Client: The target is an AcrR family DNA-binding transcriptional regulator from Alistipes, possibly just one domain of it: MNREEMLKAAYGIFLREGIRDLNLHKIADKLGVSRHDLHAAVGDKRELAEQSVEYGLQQLDETLKAVEASSANPVEALIRTAVTACDAFGQMSWMFSEDAPYYPAVVDAIELERQKLQEQQHTIFRQGVEQGYLLGEAYYELFEQLFWQNVTAGTRHREVTLRVLFTVVRGSATEQGRQEAERVREAMGVAG

The starting binder is: GLEAVIAEAKQVAEAAAQREEINFPDVDDEIQDVAYKYGVVTDEADKELQAIYNDFKAEIERRQ

Computed backbone of the complex, before any changes:
Amino acid sequence: MNREEMLKAAYGIFLREGIRDLNLHKIADKLGVSRHDLHAAVGDKRELAEQSVEYGLQQLDETLKAVEASSANPVEALIRTAVTACDAFGQMSWMFSEDAPYYPAVVDAIELERQKLQEQQHTIFRQGVEQGYLLGEAYYELFEQLFWQNVTAGTRHREVTLRVLFTVVRGSATEQGRQEAERVREAMGVAG
Amino acid sequence: GLEAVIAEAKQVAEAAAQREEINFPDVDDEIQDVAYKYGVVTDEADKELQAIYNDFKAEIERRQ
Repeated sequence: MNREEMLKAAYGIFLREGIRDLNLHKIADKLGVSRHDLHAAVGDKRELAEQSVEYGLQQLDETLKAVEASSANPVEALIRTAVTACDAFGQMSWMFSEDAPYYPAVVDAIELERQKLQEQQHTIFRQGVEQGYLLGEAYYELFEQLFWQNVTAGTRHREVTLRVLFTVVRGSATEQGRQEAERVREAMGVAG
Repeated sequence: GLEAVIAEAKQVAEAAAQREEINFPDVDDEIQDVAYKYGVVTDEADKELQAIYNDFKAEIERRQ
């Protein structure tokens, strides 16, 4: 198992189980490697947590860029990147969320990724206005406040968060934008 | 050597006992890491470090 594989697998463990109740030996056992090999490759638990979260968020950033690039228009891009982010942040258990403040570098990495995604979505939203899908850039503030509050709350159901997403998009859209939002909603199988 | 590992591991445990908040898994890691610092990664060292951690944990739990 190489270092990147260790970081990816450790990220999954931390997201599901938190950080503080694990020691390096337990993490190594879950990975199927020795404590020595894990420590040599990455370092102590703090370094592992920081590096694994940074790795996972970098992979999310790459995924979000690819999702945007493969989208046919700004409405599809906005919805698909938002759903991708919702799913990624939704993998963070309450145990991970409760533990993260003990690791400032982890908190900083998550906040930086949130800022990058918000900037990406703002740019997509502006393109939607320019192309006649969305009513005006002033509606982005509503999207930002309502959607992101639901994504980051940690206790919201995915279904509720997606309902907020489509409600705000529909409310911000021209007729052309609403038609596209509905097409995307149906393609994704999200209830109405 | 082993004596140095034990001496430092006990110092690590003593320092941890003075913390306002004690996280047992972190202290376990700090104690175990002493063996790597000295390059004394043996079954004998592991047994001694586990004993030091267990004594530390028992002492902290007695405070409650």

Consultant: All structures and binding effects discussed here are computed predictions, not experimental measurements.

Client: What does Q11R do to the binder?

Consultant: The mutant is about level by the score, so the starting design remains the reference, our best so far. Neither Gln11 nor Arg11, in the binder's first helix, keeps a steady contact with the target.

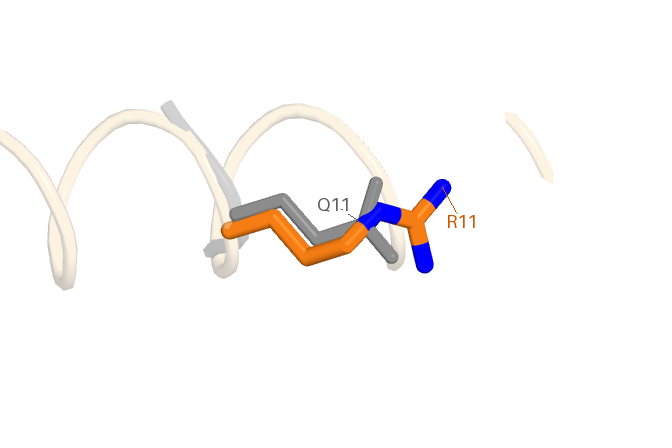
Q11R, with no target residue near enough to draw; close-ups show the old side chain in gray, the new one in orange and target residues in blue. Only one of the repeated predictions is pictured each time, with dashes for its possible hydrogen bonds; the discussion ignores those that don't recur across predictions.

Client: What about N23Q?

Consultant: It is far inferior by the score. The binder's loop residue Asn23 rests against target Arg20 and hydrogen-bonds to its backbone. With glutamine, the model finds no reliable binding arrangement. The amide is still there, but an extra methylene may carry it past its partner.

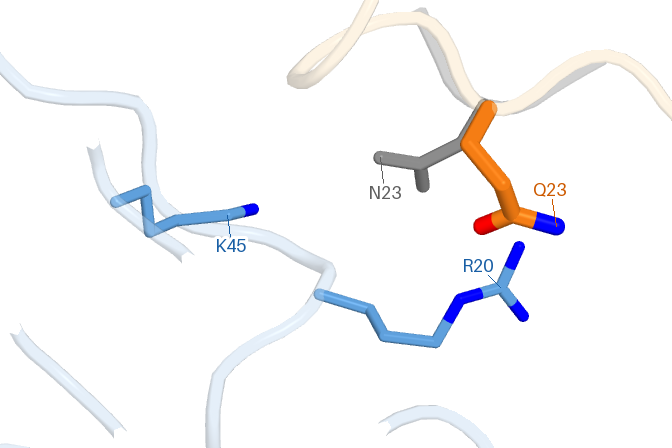
N23Q overlaid on the reference pose, with target Arg20 and Lys45.

Client: How does D29L fare?

Consultant: By the score, this mutant is greatly inferior. Asp29, in the binder's second helix, lies against target Asn23 and Leu24, hydrogen-bonds to the Leu24 backbone and forms a salt bridge with target Arg35. Leucine is similar in size but can make neither polar interaction, which probably explains why its complex is so uncertain.

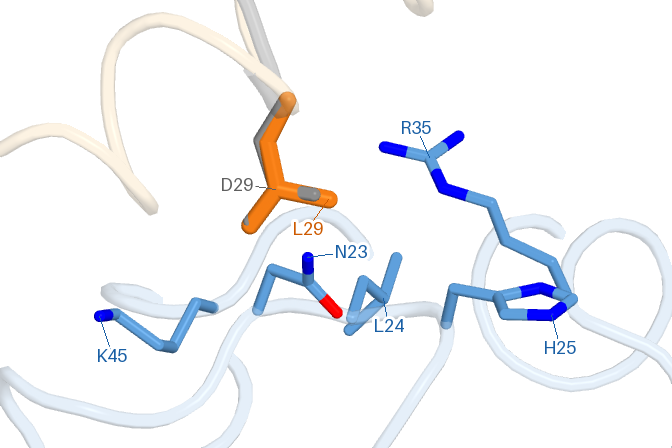
D29L overlaid on the reference pose, with target Asn23, Leu24 and Arg35.

Client: And N23S, D33L and Y36V together?

Consultant: The combination is far inferior by the score, and has no dependable docking. In the reference, binder Asn23 bonds to the target's Arg20 backbone, binder Asp33 pairs with target Arg35, and binder Tyr36 grazes target Arg35 and His36. All are replaced at once, so I can't assign the loss to any one edit.

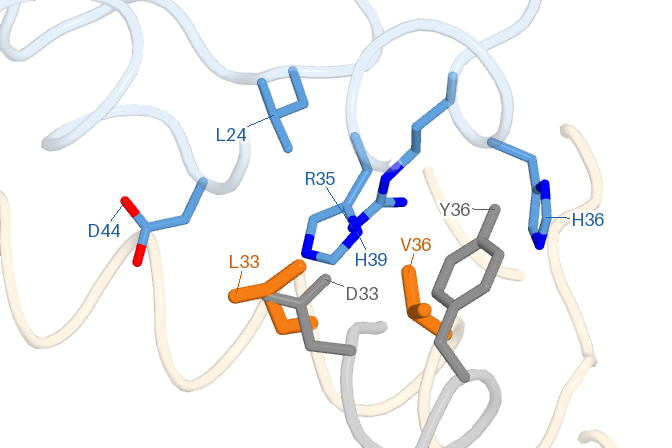
D33L and Y36V, with target Leu24, Arg35, His36 and His39.

Client: What happens with K47R?

Consultant: The score is essentially unchanged, and the reference stays. This swap keeps a positive charge in the binder's third helix, where neither side chain engages the target consistently.

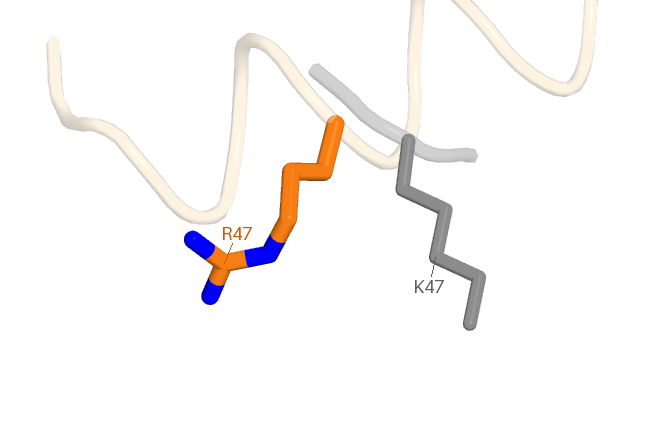
K47R, with no target residue close enough to show.

Client: How about Y36K?

Consultant: That mutant is inferior by the score, by a wide margin. Binder Tyr36, in the second helix, only brushes target Arg35 and His36, yet with lysine the model cannot place the binder reliably. Such light contact hardly explains the drop. Losing the ring may matter, as may bringing a positive charge near Arg35.

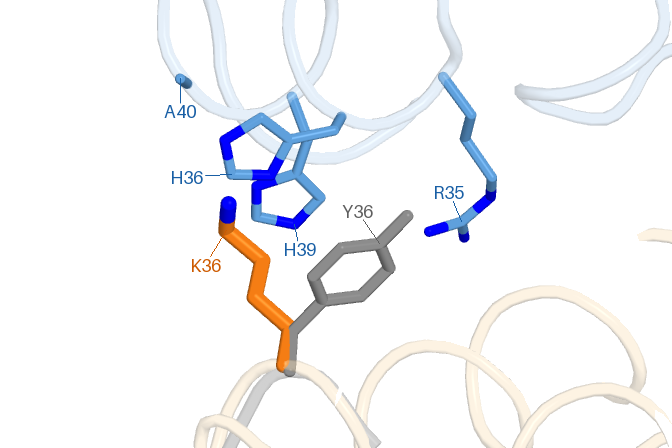
Y36K, with target Arg35, His36 and His39.

Client: What comes of A35S?

Consultant: It is superior by the score and becomes the reference. Neither Ala35 nor Ser35, in the binder's second helix, holds a contact with the target. However, the neighboring Tyr36 gains a hydrogen bond to target Arg35. Serine may subtly shift how the helix presents that ring, though this is an inference.

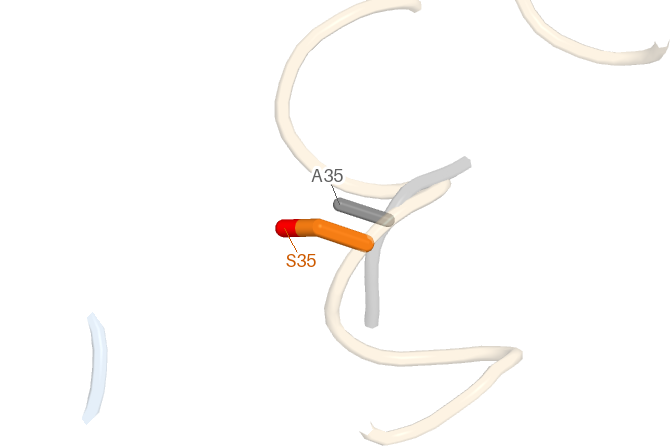
A35S, with no target residue within drawing range.

Client: On that background, what do D29S, Q32D and Y36D give?

Consultant: A mutant that is much inferior by the score, with no trustworthy pose. Binder Asp29 had been holding target Asn23, Leu24 and Arg35, while binder Gln32 only skimmed Arg35. Binder Tyr36 had bonded to Arg35 and leaned on target His36 and His39. New acids near an arginine do not make up for the changes, whose separate effects are unknown.

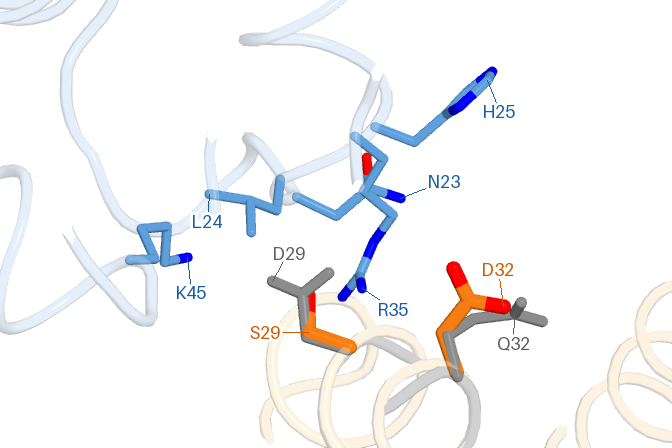
D29S and Q32D overlaid on the reference pose, with target Asn23, Leu24 and Arg35.

Client: Where does P25Y land?

Consultant: It is plainly inferior by the score. Pro25, at the start of the binder's second helix, sits against target Asp21 and Asn23. Tyrosine keeps those contacts and reaches target Leu22 and Lys26, while binder Tyr36 gains a hydrogen bond to target His36. So the contacts don't explain the decline. Proline's rigid ring may help set the beginning of the helix.

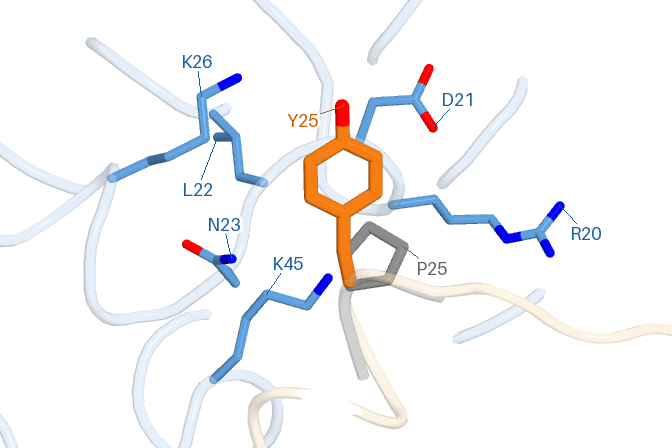
P25Y, with target Asp21, Leu22, Asn23 and Lys26.

Client: What is the effect of K10R?

Consultant: By the score, the mutant and the reference are about even, so the edit is not kept. Position 10 is in the binder's first helix and has no lasting target contact with either basic residue.

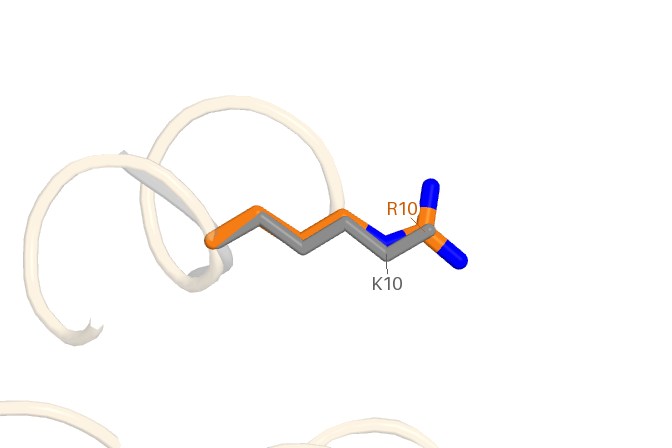
K10R, with no target residue nearby to draw.

Client: What about D26Y?

Consultant: The mutant is far inferior by the score. Asp26, early in the binder's second helix, forms a salt bridge with target Lys45. Tyrosine removes the negative charge and adds a bulky ring, and the predicted docking becomes unreliable. The charge pair is likely an anchor.

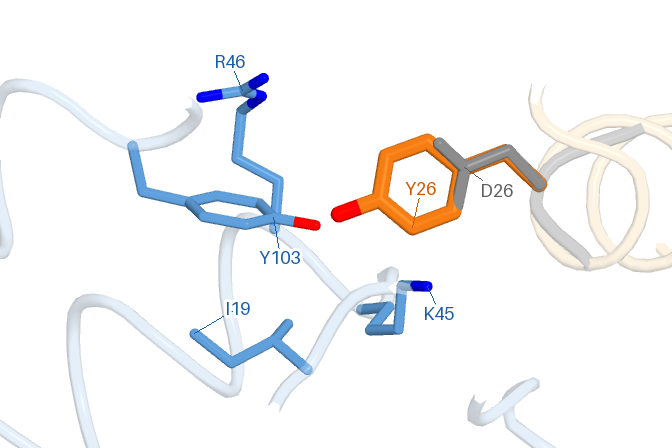
D26Y overlaid on the reference pose, with target Lys45, Arg46 and Tyr103.

Client: And D26H at the same position?

Consultant: Greatly inferior by the score as well, and again without a settled pose. Histidine is smaller than tyrosine and can hydrogen-bond, but it cannot replace aspartate's charge opposite target Lys45. Both results point to a need for the acid, although both rings could also fit poorly.

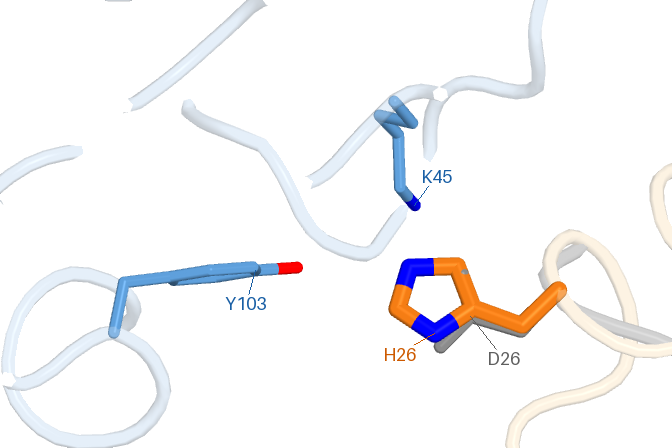
D26H overlaid on the reference pose, with target Lys45 and Tyr103.

Client: How do D29Y, D33K and Y36F do together?

Consultant: By the score they are far inferior, and the binder's placement is uncertain. The edits remove binder Asp29 and Asp33, both paired with target Arg35, and put a positive lysine near it. Phenylalanine keeps the ring of binder Tyr36 but lacks the hydroxyl for bonding to that arginine. Any of these could contribute.

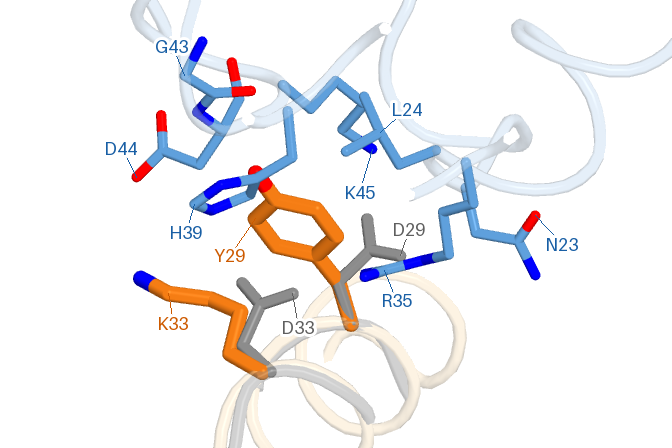
D29Y and D33K overlaid on the reference pose, with target Leu24, Arg35 and His39.

Client: What does P25Q do?

Consultant: It is inferior by the score, and heavily so. Where binder Pro25 nestled against target Asp21 and Asn23, glutamine yields no convincing complex. Both replacements here give up proline's backbone constraint. Tyrosine may recover part of the loss through its broad ring, which flexible glutamine lacks.

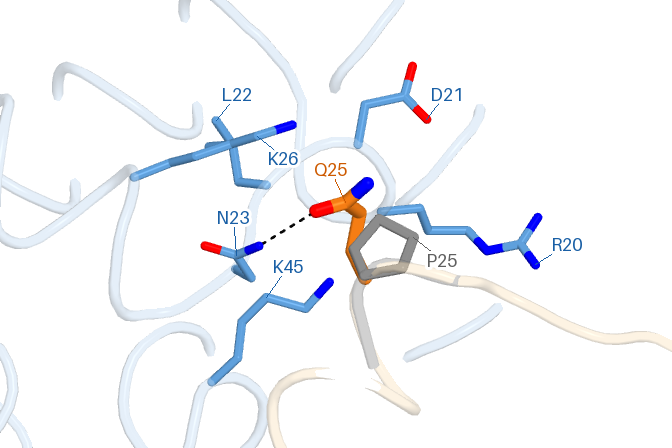
P25Q, with target Asp21, Leu22 and Asn23.

Client: How does N23V compare?

Consultant: This mutant is far inferior by the score, with its docking left unresolved. Valine's side chain cannot make the hydrogen bond that binder Asn23 offers the backbone of target Arg20. Taken with the glutamine result, that suggests the site needs both a polar group and the proper reach.

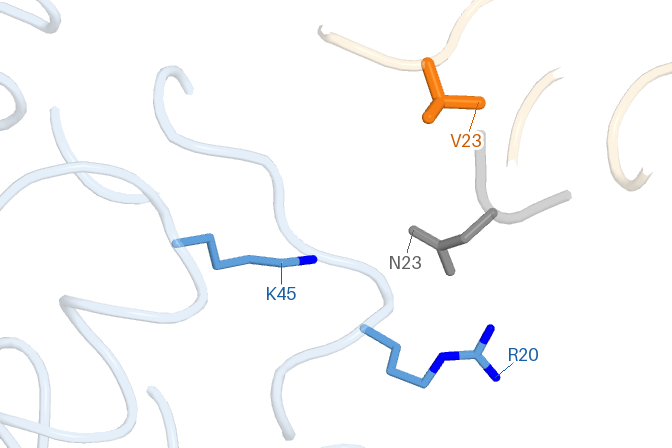
N23V overlaid on the reference pose, with target Arg20 and Lys45.

Client: What about Q32N, D33L and E61L in combination?

Consultant: The mutant is superior by the score, and all three edits enter the reference. Binder Asn32 rests on target Arg35, which Gln32 only grazed. Binder Leu33 trades aspartate's salt bridge with Arg35 for packing against target Leu24 and His39. Position 61, in the binder's third helix, has no steady target contact before or after. Elsewhere, binder Asp29 loses its salt bridge to Arg35, and binder Pro25 its contact with target Asn23.

Burying leucine against a nonpolar patch could outweigh those losses, but no edit is isolated. D33L also appeared in the much inferior mutant with N23S and Y36V, so its surroundings matter.

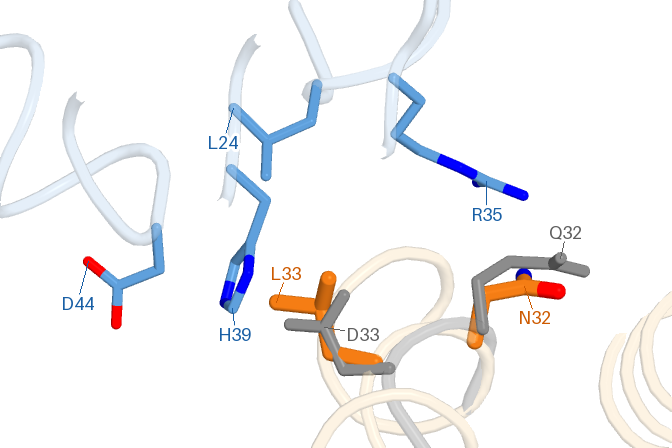
D33L and Q32N, with target Leu24, Arg35 and His39.

Client: What happens with N54D?

Consultant: By the score it is superior, and it is carried forward as the reference. Neither Asn54 nor Asp54, in the binder's third helix, has a stable contact with the target, so the contacts don't account for the gain. An effect on the binder's fold or overall charge is possible.

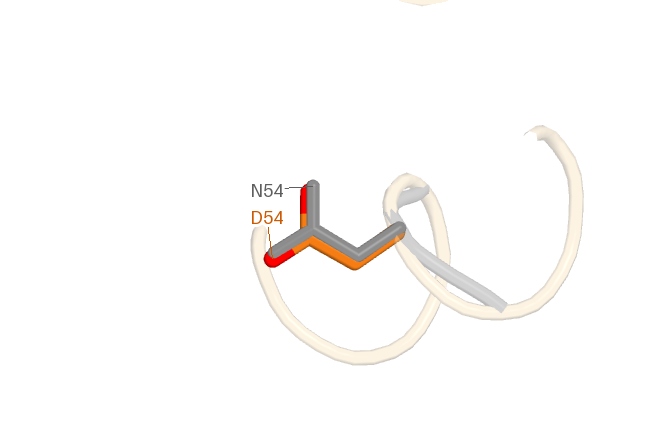
N54D, with no target residue close enough to appear.

Client: And D29Q?

Consultant: It is far inferior by the score, and the model loses confidence in the pose. In this reference, binder Asp29 no longer has its salt bridge, but still fits against target Asn23 and Leu24 and bonds to the Leu24 backbone. Glutamine is polar, yet longer and neutral. Every mutant replacing Asp29 falls sharply, which suggests that a short carboxylate suits this backbone site.

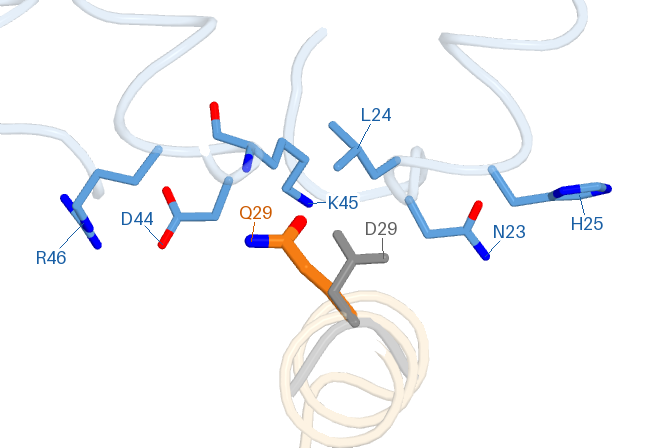
D29Q overlaid on the reference pose, with target Asn23, Leu24 and His25.

Client: Which design is best overall?

Consultant: The one carrying Q32N, D33L, A35S, N54D and E61L. It is far superior to the start by the score, and its interface is predicted with confidence. Its sequence is: GLEAVIAEAKQVAEAAAQREEINFPDVDDEINLVSYKYGVVTDEADKELQAIYDDFKAEILRRQ

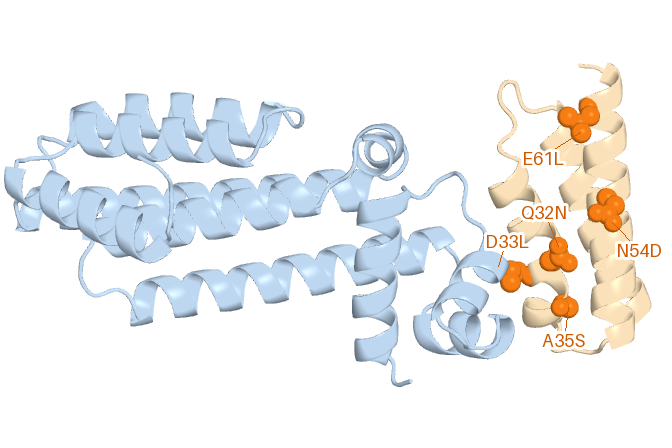
The final complex, with the target in pale blue, the binder in pale orange and side chains that differ from the start as orange spheres.

Client: What does this target want from a binder?

Consultant: The predictions favor short, precisely placed polar side chains on the binder's second helix and the loop before it. Binder Asn23 bonds to the target's Arg20 backbone, Asp26 pairs with target Lys45, and Asp29 bonds to the target's Leu24 backbone. Among them, rigid Pro25 lies against target Asp21 and Asn23 in the final model.

Farther along, they favor packing: binder Leu33 against target Leu24 and His39, and Asn32 against target Arg35, though these are supported only as part of a combined mutant. Binder Tyr36 supplies a ring and hydrogen bonding, meeting target Arg35, His36 and His39. Ser35 and Asp54 help without steady target contacts of their own.

The final model also has binder Glu21 paired with target Arg20, Asp28 bonded to target Asn23, and Val41 against target His36, but no mutant tests them. The swaps at binder positions 10, 11 and 47 make little difference.

The predictions disfavor longer or nonpolar side chains at binder positions 23 and 29, rings in place of Asp26, replacing Pro25, and lysine at position 36. Extra contacts alone do not guarantee stronger predicted binding.